# Designing an antibody against a RelE/ParE family toxin

The target is a RelE/ParE family toxin from a type II toxin-antitoxin system of Pseudomonadota, possibly a single domain of the protein. The site is a largely helical surface bordered by strands, with both nonpolar and polar side chains.

Target sequence: MELKWTSKALSDLARLYDFLVLASKPAAARTVQSLTQAPVILLTHPRMGEQLFQFEPREVRRIFTGEYEIRYELTGQTIYVLRLWYTRENR

The starting binder, an antibody Fv with heavy-chain and light-chain variable domains: VH: QVQLVQSGAEVKKPGSSVKVSCKASGGTFSYAATHWVRQAPGQGLEWMGGIIPFLDTIDYNQRFKGRVTITADESTSTAYMELSSLRSEDTAVYYCARGGDIIAPLDVFHYWGQGTLVTVSS VL: DIVMTQTPLSLSVTPGQPASISCRSSQSLVNIFGNTSLHWYLQKPGQSPQLLIYFDSIRASGVPDRFSGSGSGTDFTLKISRVEAEDVGVYYCMQTLQLPPTFGQGTKLEIK

A model of the two together, with the target as the first chain:
């Protein structure tokens, strides 16, 4: 089981950092570091996230960490982090 | 398939400084944490500090208190560690290490450089 | 600083037999996500360290399945189900729950 980040997920992370740093650089850094660690649990519990059935036949799920949503997909032996959002963000 | 290539071995006198480079190829240099770890002859591993260019974050081990300076040059994908006021007990192999492929956990050392021997002697 | 204590410091194993290395932390290594911030490295003779196991139980890419990690908050074990000649080297545990990251003293594995 592997964990990979899509280019879109990396772009989301950069955008979140740029927004958060306006208020507090240390807090923005902690939040980004937290978001990179949060999906590691999925390597041992890949289906703990809520399934998003509108994406079938793709197995797409989401987890929450703080006020952020992480959307991911299970494909074979790989977990792809697809997207990251602040929960009040337009999707 | 990240590779870390470090600068060559150095012999230094006490009281001087050394600057070791670590050039990364592959992966995303800006999003990765680059860490520095040293190993004295026949001894274990000691973390010295790390830098995450994307987050503009630099952390140092307090044991080196002001003697270590870590920098990064994103245009060349190269990190640097400078250790000042060298002592004989600073004789060690200095490794750079970094996290995973794109963004793995920033604090897990997935890839290691070949090591740079720094010898401090009169 | 979190103190990491490895036992034994040296281990001599007949090829094909199992080996077990213990690592104990001075405090729990479970982070706020429920992950255990404990990692294992092997340094083969004359080489740089290489990652074996991260977050207690996840094998790094290319690591044979004869290596396994397990543990609870403060007490961790690296197991090798059948030791091979290529497994010779020094094994280190490392915590990354708090700065500074800290390593155990190392366990030297030899073939007898």
């Amino acid at each position: 089981m592997e964990l990979k980040w899509t280019s879109k997920a990396l772009s989301d992370l950069a955008r979140l950092y740029d927004f958060l740093v306006l208020a507090s650089k240390p807090a923005a850094a902690r939040t980004v570091q937290s978001l990179t660690q949060a999906p590691v649990i999925l390597l041992t519990h890949p289906r703990m996230g809520e399934q998003l059935f509108q994406f079938e036949p793709r197995e797409v799920r989401r987890i929450f960490t703080g006020e952020y949503e992480i959307r991911y997909e299970l494909t074979g032996q790989t977990i792809y982090v697809l997207r990251l959002w602040y929960t009040r963000e337009n999707r | 398939q990240v590779q870390l290539v470090q600068s060559g071995a150095e012999v230094k006198k006490p009281g001087s400084s050394v600057k070791v480079s670590c050039k990364a190829s592959g992966g995303t240099f800006s999003y990765a944490a680059t860490h520095w770890v040293r190993q004295a002859p026949g001894q274990g591993l000691e973390w010295m500090g790390g830098i995450i260019p994307f987050l503009d974050t630099i952390d140092y081990n307090q044991r080196f208190k002001g003697r270590v300076t870590i920098t990064a040059d994103e245009s060349t994908s190269t990190a640097y560690m400078e250790l000042s006021s060298l002592r004989s007990e600073d004789t060690a192999v200095y490794y750079c290490a970094r996290g995973g492929d794109i963004i793995a956990p920033l604090d897990v050392f997935h890839y290691w450089g070949q090591g740079t021997l720094v010898t401090v002697s009169s | 600083d979190i103190v990491m204590t490895q036992t034994p410091l040296s281990l001599s194993v007949t090829p094909g037999q199992p080996a077990s290395i213990s690592c104990r932390s001075s405090q729990s290594l479970v982070n706020i996500f429920g992950n255990t911030s404990l990692h294992w490295y092997l340094q083969k003779p004359g080489q740089s360290p290489q990652l074996l196991i991260y977050f207690d139980s996840i094998r790094a890419s290319g690591v044979p399945d004869r290596f396994s990690g397990s543990g609870s908050g403060t007490d961790f074990t690296l197991k090798i189900s059948r030791v091979e000649a290529e497994d010779v080297g020094v094994y280190y545990c490392m915590q990354t729950l708090q700065l500074p990251p800290t390593f155990g003293q190392g366990t030297k594995l030899e073939i007898k």

Residues are numbered sequentially along each chain, not by an antibody convention. Every structure and outcome here comes from computation, not from an assay. Each design is made from the current lead, initially the starting binder, and its mutations carry forward only if it improves on that lead.

## Design 1

Problem: Could you check whether lysine in place of heavy-chain Tyr31, with glycine in place of heavy-chain Asp56, gives a better binder than the current lead?

Solution: No, it is predicted to be a far poorer binder. In the lead, Tyr31 in CDR-H1 grazes target Leu10 and Ala14, while Asp56 in CDR-H2 forms a salt bridge with target Lys25. The mutant has no reliable bound structure. Glycine cannot keep that salt bridge, but either mutation could be responsible.

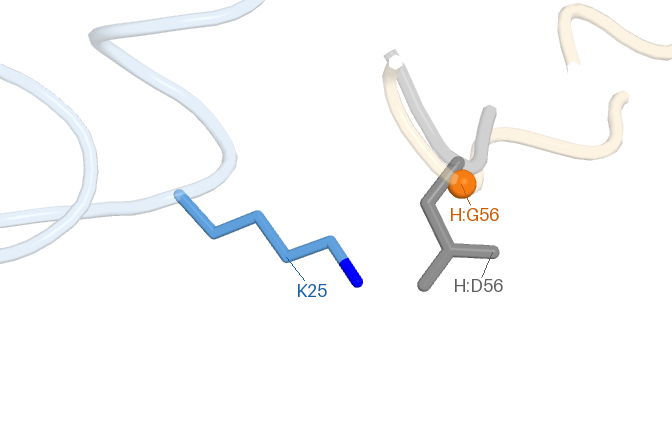
Glycine (orange) in place of heavy-chain Asp56 (gray), overlaid on the earlier pose beside target Lys25 (blue). Each close-up shows one of several predicted models, with close polar atoms joined by dashes; some don't hold up in repeat predictions, and the text doesn't count them.

## Design 2

Problem: With asparagine in place of light-chain Phe55 and aspartate in place of light-chain Ser57, does the antibody bind more tightly?

Solution: No; predicted binding is much weaker. Both positions lie in CDR-L2, where Phe55 rests against target Val40 and Ser57 only brushes target Thr44. The mutant cannot be placed with confidence. Losing the nonpolar cover over Val40 is a plausible cause, though the paired mutations cannot be separated here.

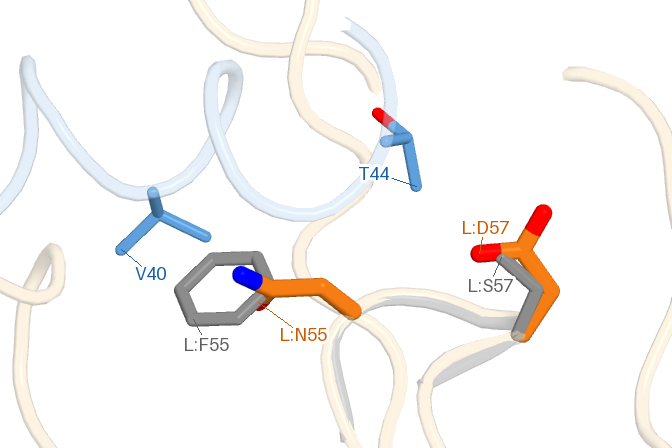
Asparagine and aspartate in place of light-chain Phe55 and Ser57, overlaid on the earlier pose with target Val40 and Thr44.

## Design 3

Problem: Does binding survive intact with arginine in place of heavy-chain Thr57?

Solution: No, it is predicted to weaken. This CDR-H2 threonine lightly touches target Ala29 and Gln33; arginine skims only Ala29. Heavy-chain Ile102 and Pro105 gain contacts, but heavy-chain Leu55 loses its backbone hydrogen bond to target Tyr17, and packing on target Lys25 and Trp5 is lost. The long side chain may unsettle its own loop.

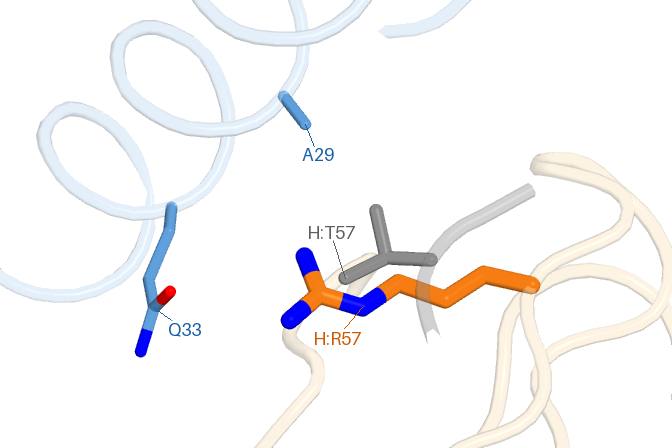
Arginine in place of heavy-chain Thr57, with target Ala29 and Gln33.

## Design 4

Problem: Tell me whether lysine in place of heavy-chain Tyr31, by itself, affects binding.

Solution: It seems to: modelled binding weakens. Lysine gives up tyrosine's light contact with target Leu10 and Ala14, suggesting that a charge suits this nonpolar patch poorly. Heavy-chain Pro105 also leaves target Val40, and heavy-chain Asp107 loses its hydrogen bond to target Gln37. Design 1 fares worse still, so replacing Asp56 probably adds harm there.

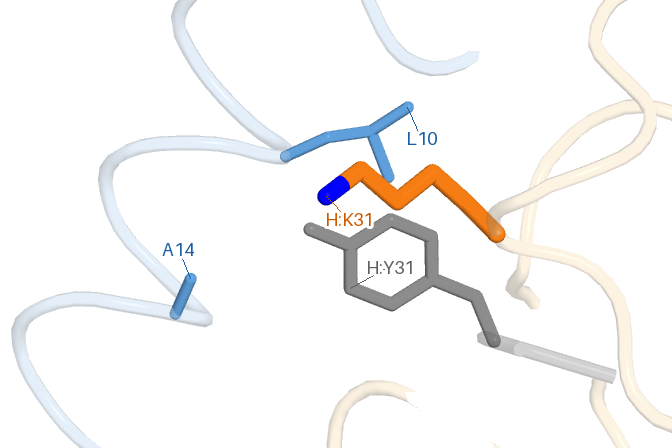
Lysine in place of heavy-chain Tyr31, with target Leu10 and Ala14.

## Design 5

Problem: Would I regret ordering tyrosine in place of heavy-chain Leu55 together with arginine in place of heavy-chain Ile102?

Solution: Probably; predicted binding gets much worse. Leu55 in CDR-H2 nestles among target Tyr17, Ala29, Val32 and Gln33, and Ile102 in CDR-H3 meets target Leu10. No dependable pose emerges for the mutant. Tyrosine may crowd the first spot, or arginine may bring an unwelcome charge to the second.

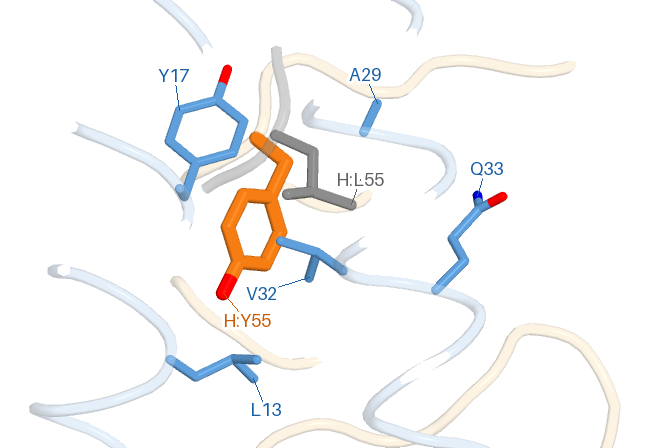
Tyrosine in place of heavy-chain Leu55, with target Leu13, Tyr17, Ala29, Val32 and Gln33.

## Design 6

Problem: Do isoleucine in place of heavy-chain Asp107 and tyrosine in place of light-chain Asn35 make a better binder?

Solution: No, a far worse one is predicted. Asp107 in CDR-H3 hydrogen-bonds to target Gln37. Asn35 in CDR-L1 lies against target Val40 and Ile41 and hydrogen-bonds to the latter's backbone. The mutant's placement is uncertain, but isoleucine's side chain cannot hydrogen-bond and tyrosine is much longer than asparagine, so both polar links may be lost.

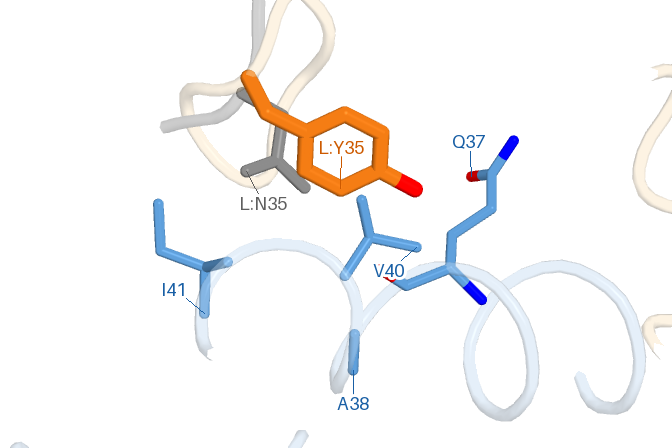
Tyrosine in place of light-chain Asn35, with target Gln37, Ala38, Val40 and Ile41.

## Design 7

Problem: Please check whether the version with leucine in place of heavy-chain Ile52 is a better binder than the current lead.

Solution: No, it is computed to be a poorer one. Ile52 in CDR-H2 presses on target Gln33, whereas leucine finds no lasting contact. Heavy-chain Ile103 also loses its packing against target Trp5. Since leucine and isoleucine are isomers, the position of the branch appears to matter.

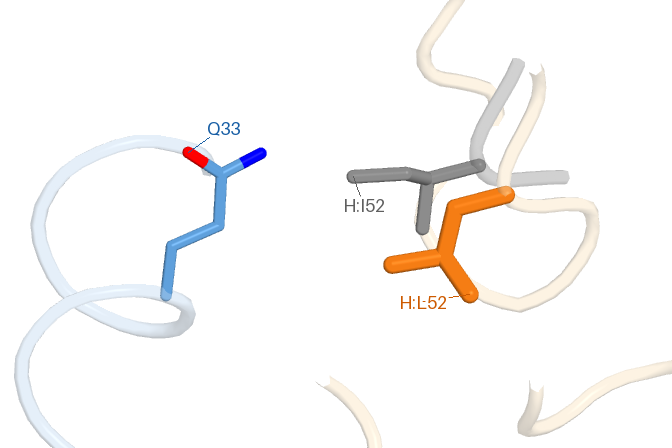
Leucine in place of heavy-chain Ile52, with target Gln33.

## Design 8

Problem: Does the variant with glutamate in place of heavy-chain Tyr31 bind the target more tightly?

Solution: No; binding is expected to be much weaker. Tyrosine sits at the edge of target Leu10 and Ala14, and with glutamate no convincing complex forms. Charges of both signs now fare badly here, which points to a preference for an uncharged side chain beside these nonpolar residues.

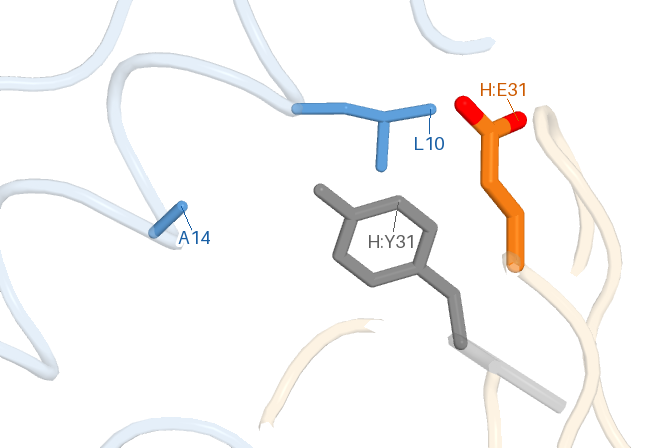
Glutamate in place of heavy-chain Tyr31, with target Leu10 and Ala14.

## Design 9

Problem: Does binding stay intact with threonine in place of light-chain Phe33?

Solution: No, it weakens in the prediction. This CDR-L1 ring spans target Ser34, Gln37, Ala38 and Thr65, while threonine reaches only Ala38. Heavy-chain Ile103 also stops packing against target Trp5. The small side chain apparently cannot cover so broad a surface.

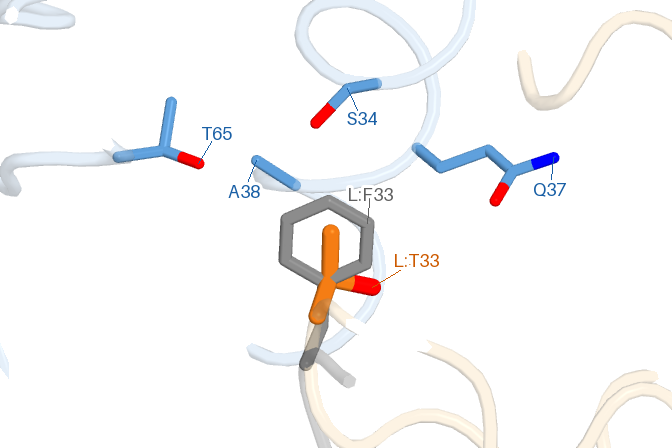
Threonine in place of light-chain Phe33, with target Ser34, Gln37, Ala38 and Thr65.

## Design 10

Problem: Tell me whether threonine in place of light-chain Phe55 changes how the antibody binds.

Solution: It seems to: predicted binding weakens sharply. Phenylalanine covers target Val40, and the threonine variant has no trustworthy pose. This isolates a position also changed in Design 2, and suggests that a small polar residue cannot stand in for the ring.

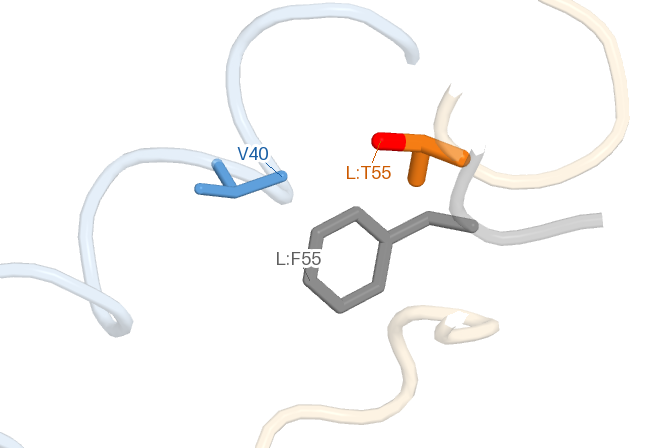
Threonine in place of light-chain Phe55, with target Val40.

## Design 11

Problem: Is serine in place of heavy-chain Thr57, with threonine in place of heavy-chain Asp107, something I would regret ordering?

Solution: Probably; computed binding gets worse. Neither new residue holds a steady contact, so the faint touch on target Ala29 and Gln33 and the hydrogen bond to target Gln37 disappear. Other contacts shift: heavy-chain Ile103, for example, trades packing on target Trp5 and Thr36 for Val32. The missing hydrogen bond is a likely contributor, but it is not tested alone.

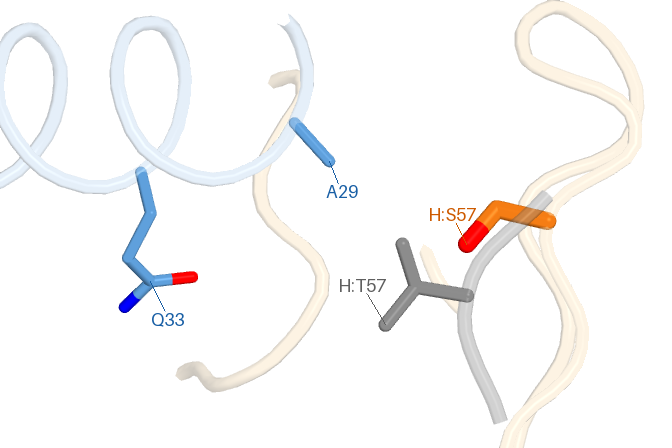
Serine in place of heavy-chain Thr57, with target Ala29 and Gln33.

## Design 12

Problem: Do glycine in place of heavy-chain Ile103 and isoleucine in place of light-chain Thr36 improve the binder?

Solution: No, it is predicted to be far worse. Ile103 in CDR-H3 contacts target Trp5, Leu10 and Thr36, with a backbone hydrogen bond to Trp5. Light-chain Thr36 in CDR-L1 has no stable target contact. The mutant's binding mode is unresolved. Glycine may strip away packing and loosen CDR-H3, although an indirect light-chain effect remains possible.

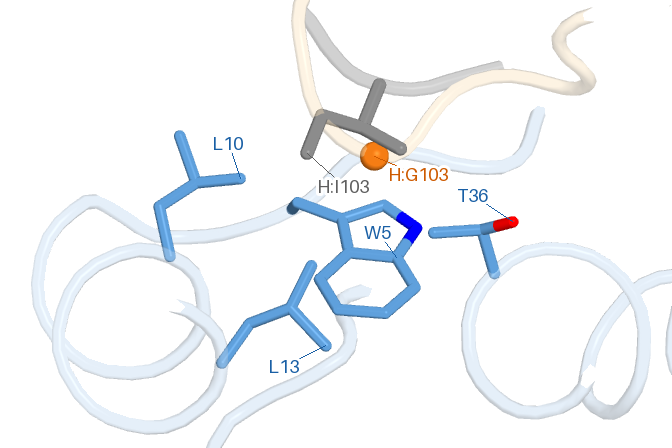
Glycine in place of heavy-chain Ile103, with target Trp5, Leu10, Leu13 and Thr36.

## Design 13

Problem: Can you check whether leucines in place of heavy-chain Pro105 and Asp107 give a better binder than the current lead?

Solution: No, they give a much poorer predicted binder. In the lead, Pro105 sits against target Val40 and Asp107 hydrogen-bonds to target Gln37; the mutant does not dock reliably. Extra nonpolar surface seemingly cannot make up for losing proline's rigidity, aspartate's polar contact, or both.

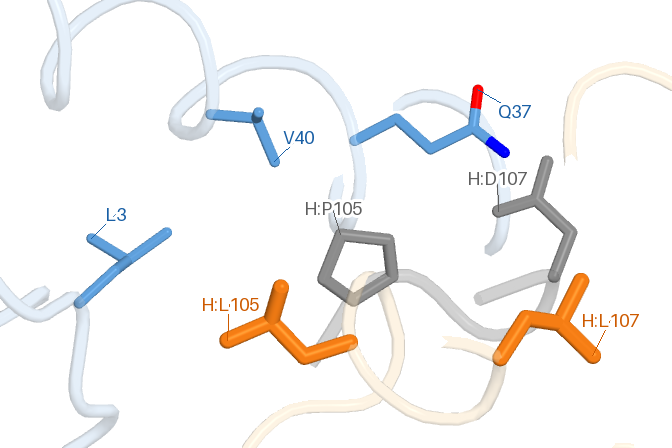
Leucines in place of heavy-chain Pro105 and Asp107, with target Leu3, Gln37 and Val40.

## Design 14

Problem: With arginine in place of light-chain Phe55, does the antibody bind more tightly?

Solution: No; modelled binding is far weaker. The ring that covers target Val40 is gone, and no well-defined complex results. Arginine is large, so size alone seems insufficient. Together with the asparagine and threonine results, this suggests that the position needs a nonpolar, perhaps aromatic, side chain.

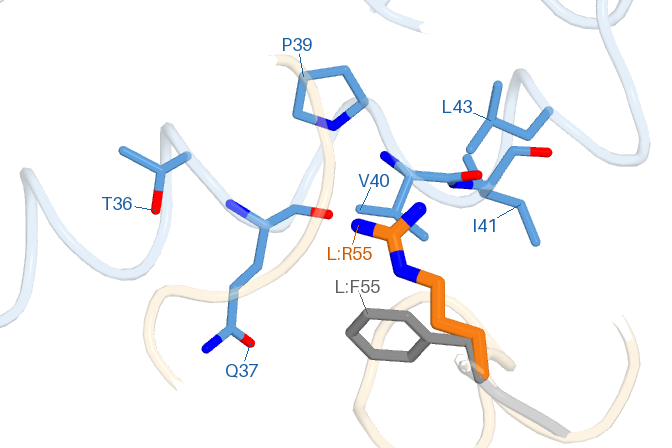
Arginine in place of light-chain Phe55, overlaid on the earlier pose with target Thr36, Gln37, Pro39, Val40, Ile41 and Leu43.

## Design 15

Problem: Does binding survive phenylalanine in place of heavy-chain Tyr31 and tyrosine in place of heavy-chain Ile103?

Solution: Yes, and it is predicted to improve. Where Tyr31 only grazes the target, Phe31 packs against Leu10, Ser11 and Ala14, perhaps because a ring without a hydroxyl suits this mostly nonpolar patch. Tyr103 exchanges isoleucine's contacts for target Lys4, whose long side chain can lie along an aromatic face.

Heavy-chain Ile102 now forms a backbone-to-backbone hydrogen bond with target Trp5, and heavy-chain Phe54 reaches target Leu13, although light-chain Asn35 loses its packing on target Ile41. Neither mutation can be credited alone. Both carry forward, and this design becomes the current lead.

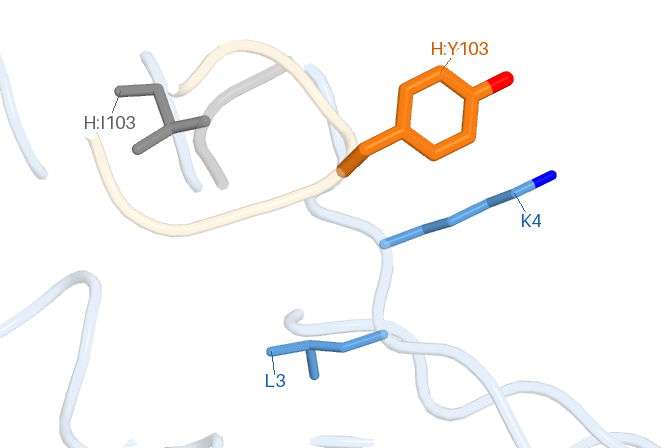
Tyrosine in place of heavy-chain Ile103, with target Leu3 and Lys4 and the old binder overlaid on the new pose.

## Design 16

Problem: Tell me whether methionine in place of heavy-chain Tyr103, with arginine in place of light-chain Phe55, affects binding.

Solution: It seems to: predicted binding weakens greatly. In the current lead, Tyr103 lies against target Lys4, and Phe55 against target Gln37 and Val40. The mutant lacks a credible pose. The arginine is very harmful alone in Design 14 and could explain this result, so little can be concluded about methionine.

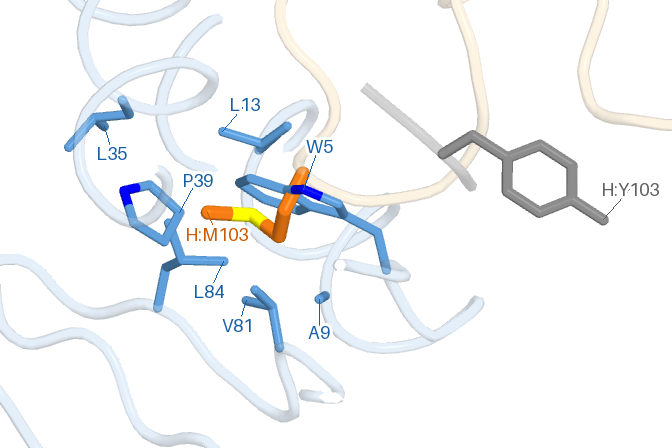
Methionine in place of heavy-chain Tyr103, overlaid on the earlier pose with target residues including Trp5, Ala9, Leu13 and Leu35.

## Design 17

Problem: Would I regret ordering phenylalanine in place of heavy-chain Leu106?

Solution: No, it improves predicted binding. Both side chains at this CDR-H3 position pack against target Gln33 and Thr36, and heavy-chain Ala104 now meets Thr36 too. The unchanged partners do not explain the gain, though the larger ring may fill the space better and help seat the loop. This design becomes the current lead.

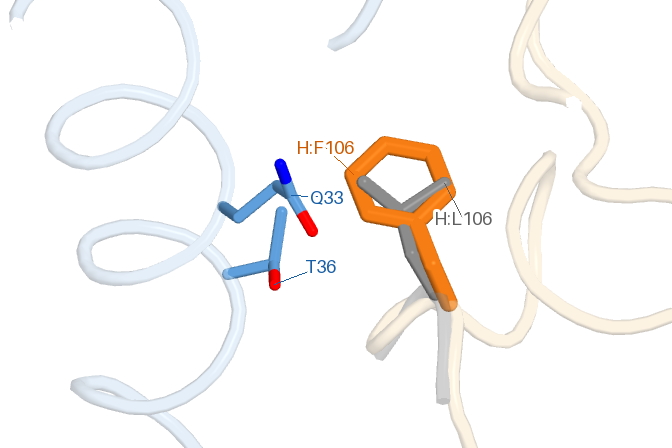
Phenylalanine in place of heavy-chain Leu106, with target Gln33 and Thr36.

## Design 18

Problem: Do lysine in place of heavy-chain Phe31 and arginine in place of heavy-chain Thr57 make this a better binder?

Solution: No, a far worse one in the prediction. Lys31 keeps contact with target Leu10 but loses Ala14. Arg57 turns a faint touch on target Gln33 into a hydrogen bond, yet heavy-chain Ile52 and Leu55 stop packing on Gln33, and heavy-chain Phe54 leaves target Val32. The new bond apparently cannot repay the lost packing. Each new residue is also unfavorable alone in the starting binder.

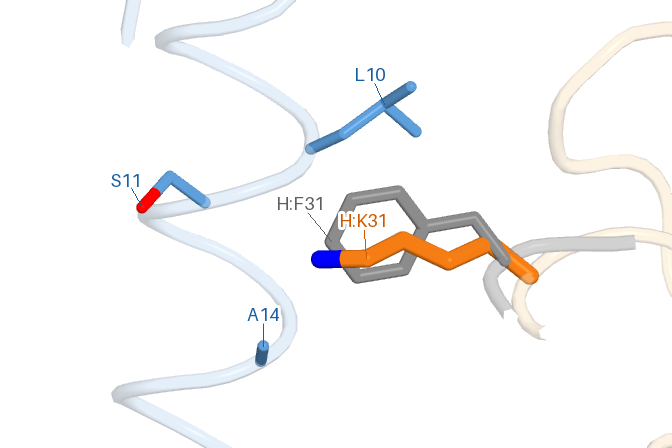
Lysine in place of heavy-chain Phe31, with target Leu10, Ser11 and Ala14.

## What this target wants from a binder

The best overall is Design 17, predicted to bind far better than the start. Its heavy chain carries phenylalanine in place of Tyr31, tyrosine in place of Ile103 and phenylalanine in place of Leu106.

Final sequence: VH: QVQLVQSGAEVKKPGSSVKVSCKASGGTFSFAATHWVRQAPGQGLEWMGGIIPFLDTIDYNQRFKGRVTITADESTSTAYMELSSLRSEDTAVYYCARGGDIYAPFDVFHYWGQGTLVTVSS VL: DIVMTQTPLSLSVTPGQPASISCRSSQSLVNIFGNTSLHWYLQKPGQSPQLLIYFDSIRASGVPDRFSGSGSGTDFTLKISRVEAEDVGVYYCMQTLQLPPTFGQGTKLEIK

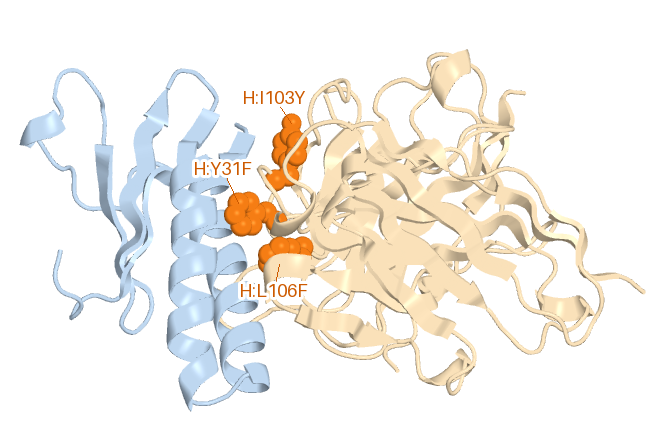
The final complex, with the target pale blue, the binder pale orange and the side chains that differ from the start as orange spheres.

The predictions favor aromatic packing across this site. In the heavy chain, that means Phe31 on target Leu10 and Ala14 and Tyr103 on target Lys4, supported as a pair, plus Phe106 on target Gln33 and Thr36. In the light chain, it means Phe33 across target Ser34, Gln37 and Ala38, and especially Phe55 over target Val40.

They also favor preserving the surrounding contacts. Heavy-chain Ile52, Phe54 and Leu55 supply a closely fitted nonpolar surface, and the heavy-chain Ile102 backbone pairs with that of target Trp5. Short polar side chains link heavy-chain Asp56 to target Lys25, and heavy-chain Asp107 and light-chain Asn35 to target Gln37, although these three are mutated only alongside other positions.

The predictions disfavor charge at heavy-chain position 31, arginine at heavy-chain 57, leucine at heavy-chain 52, and polar replacements for light-chain Phe33 or Phe55.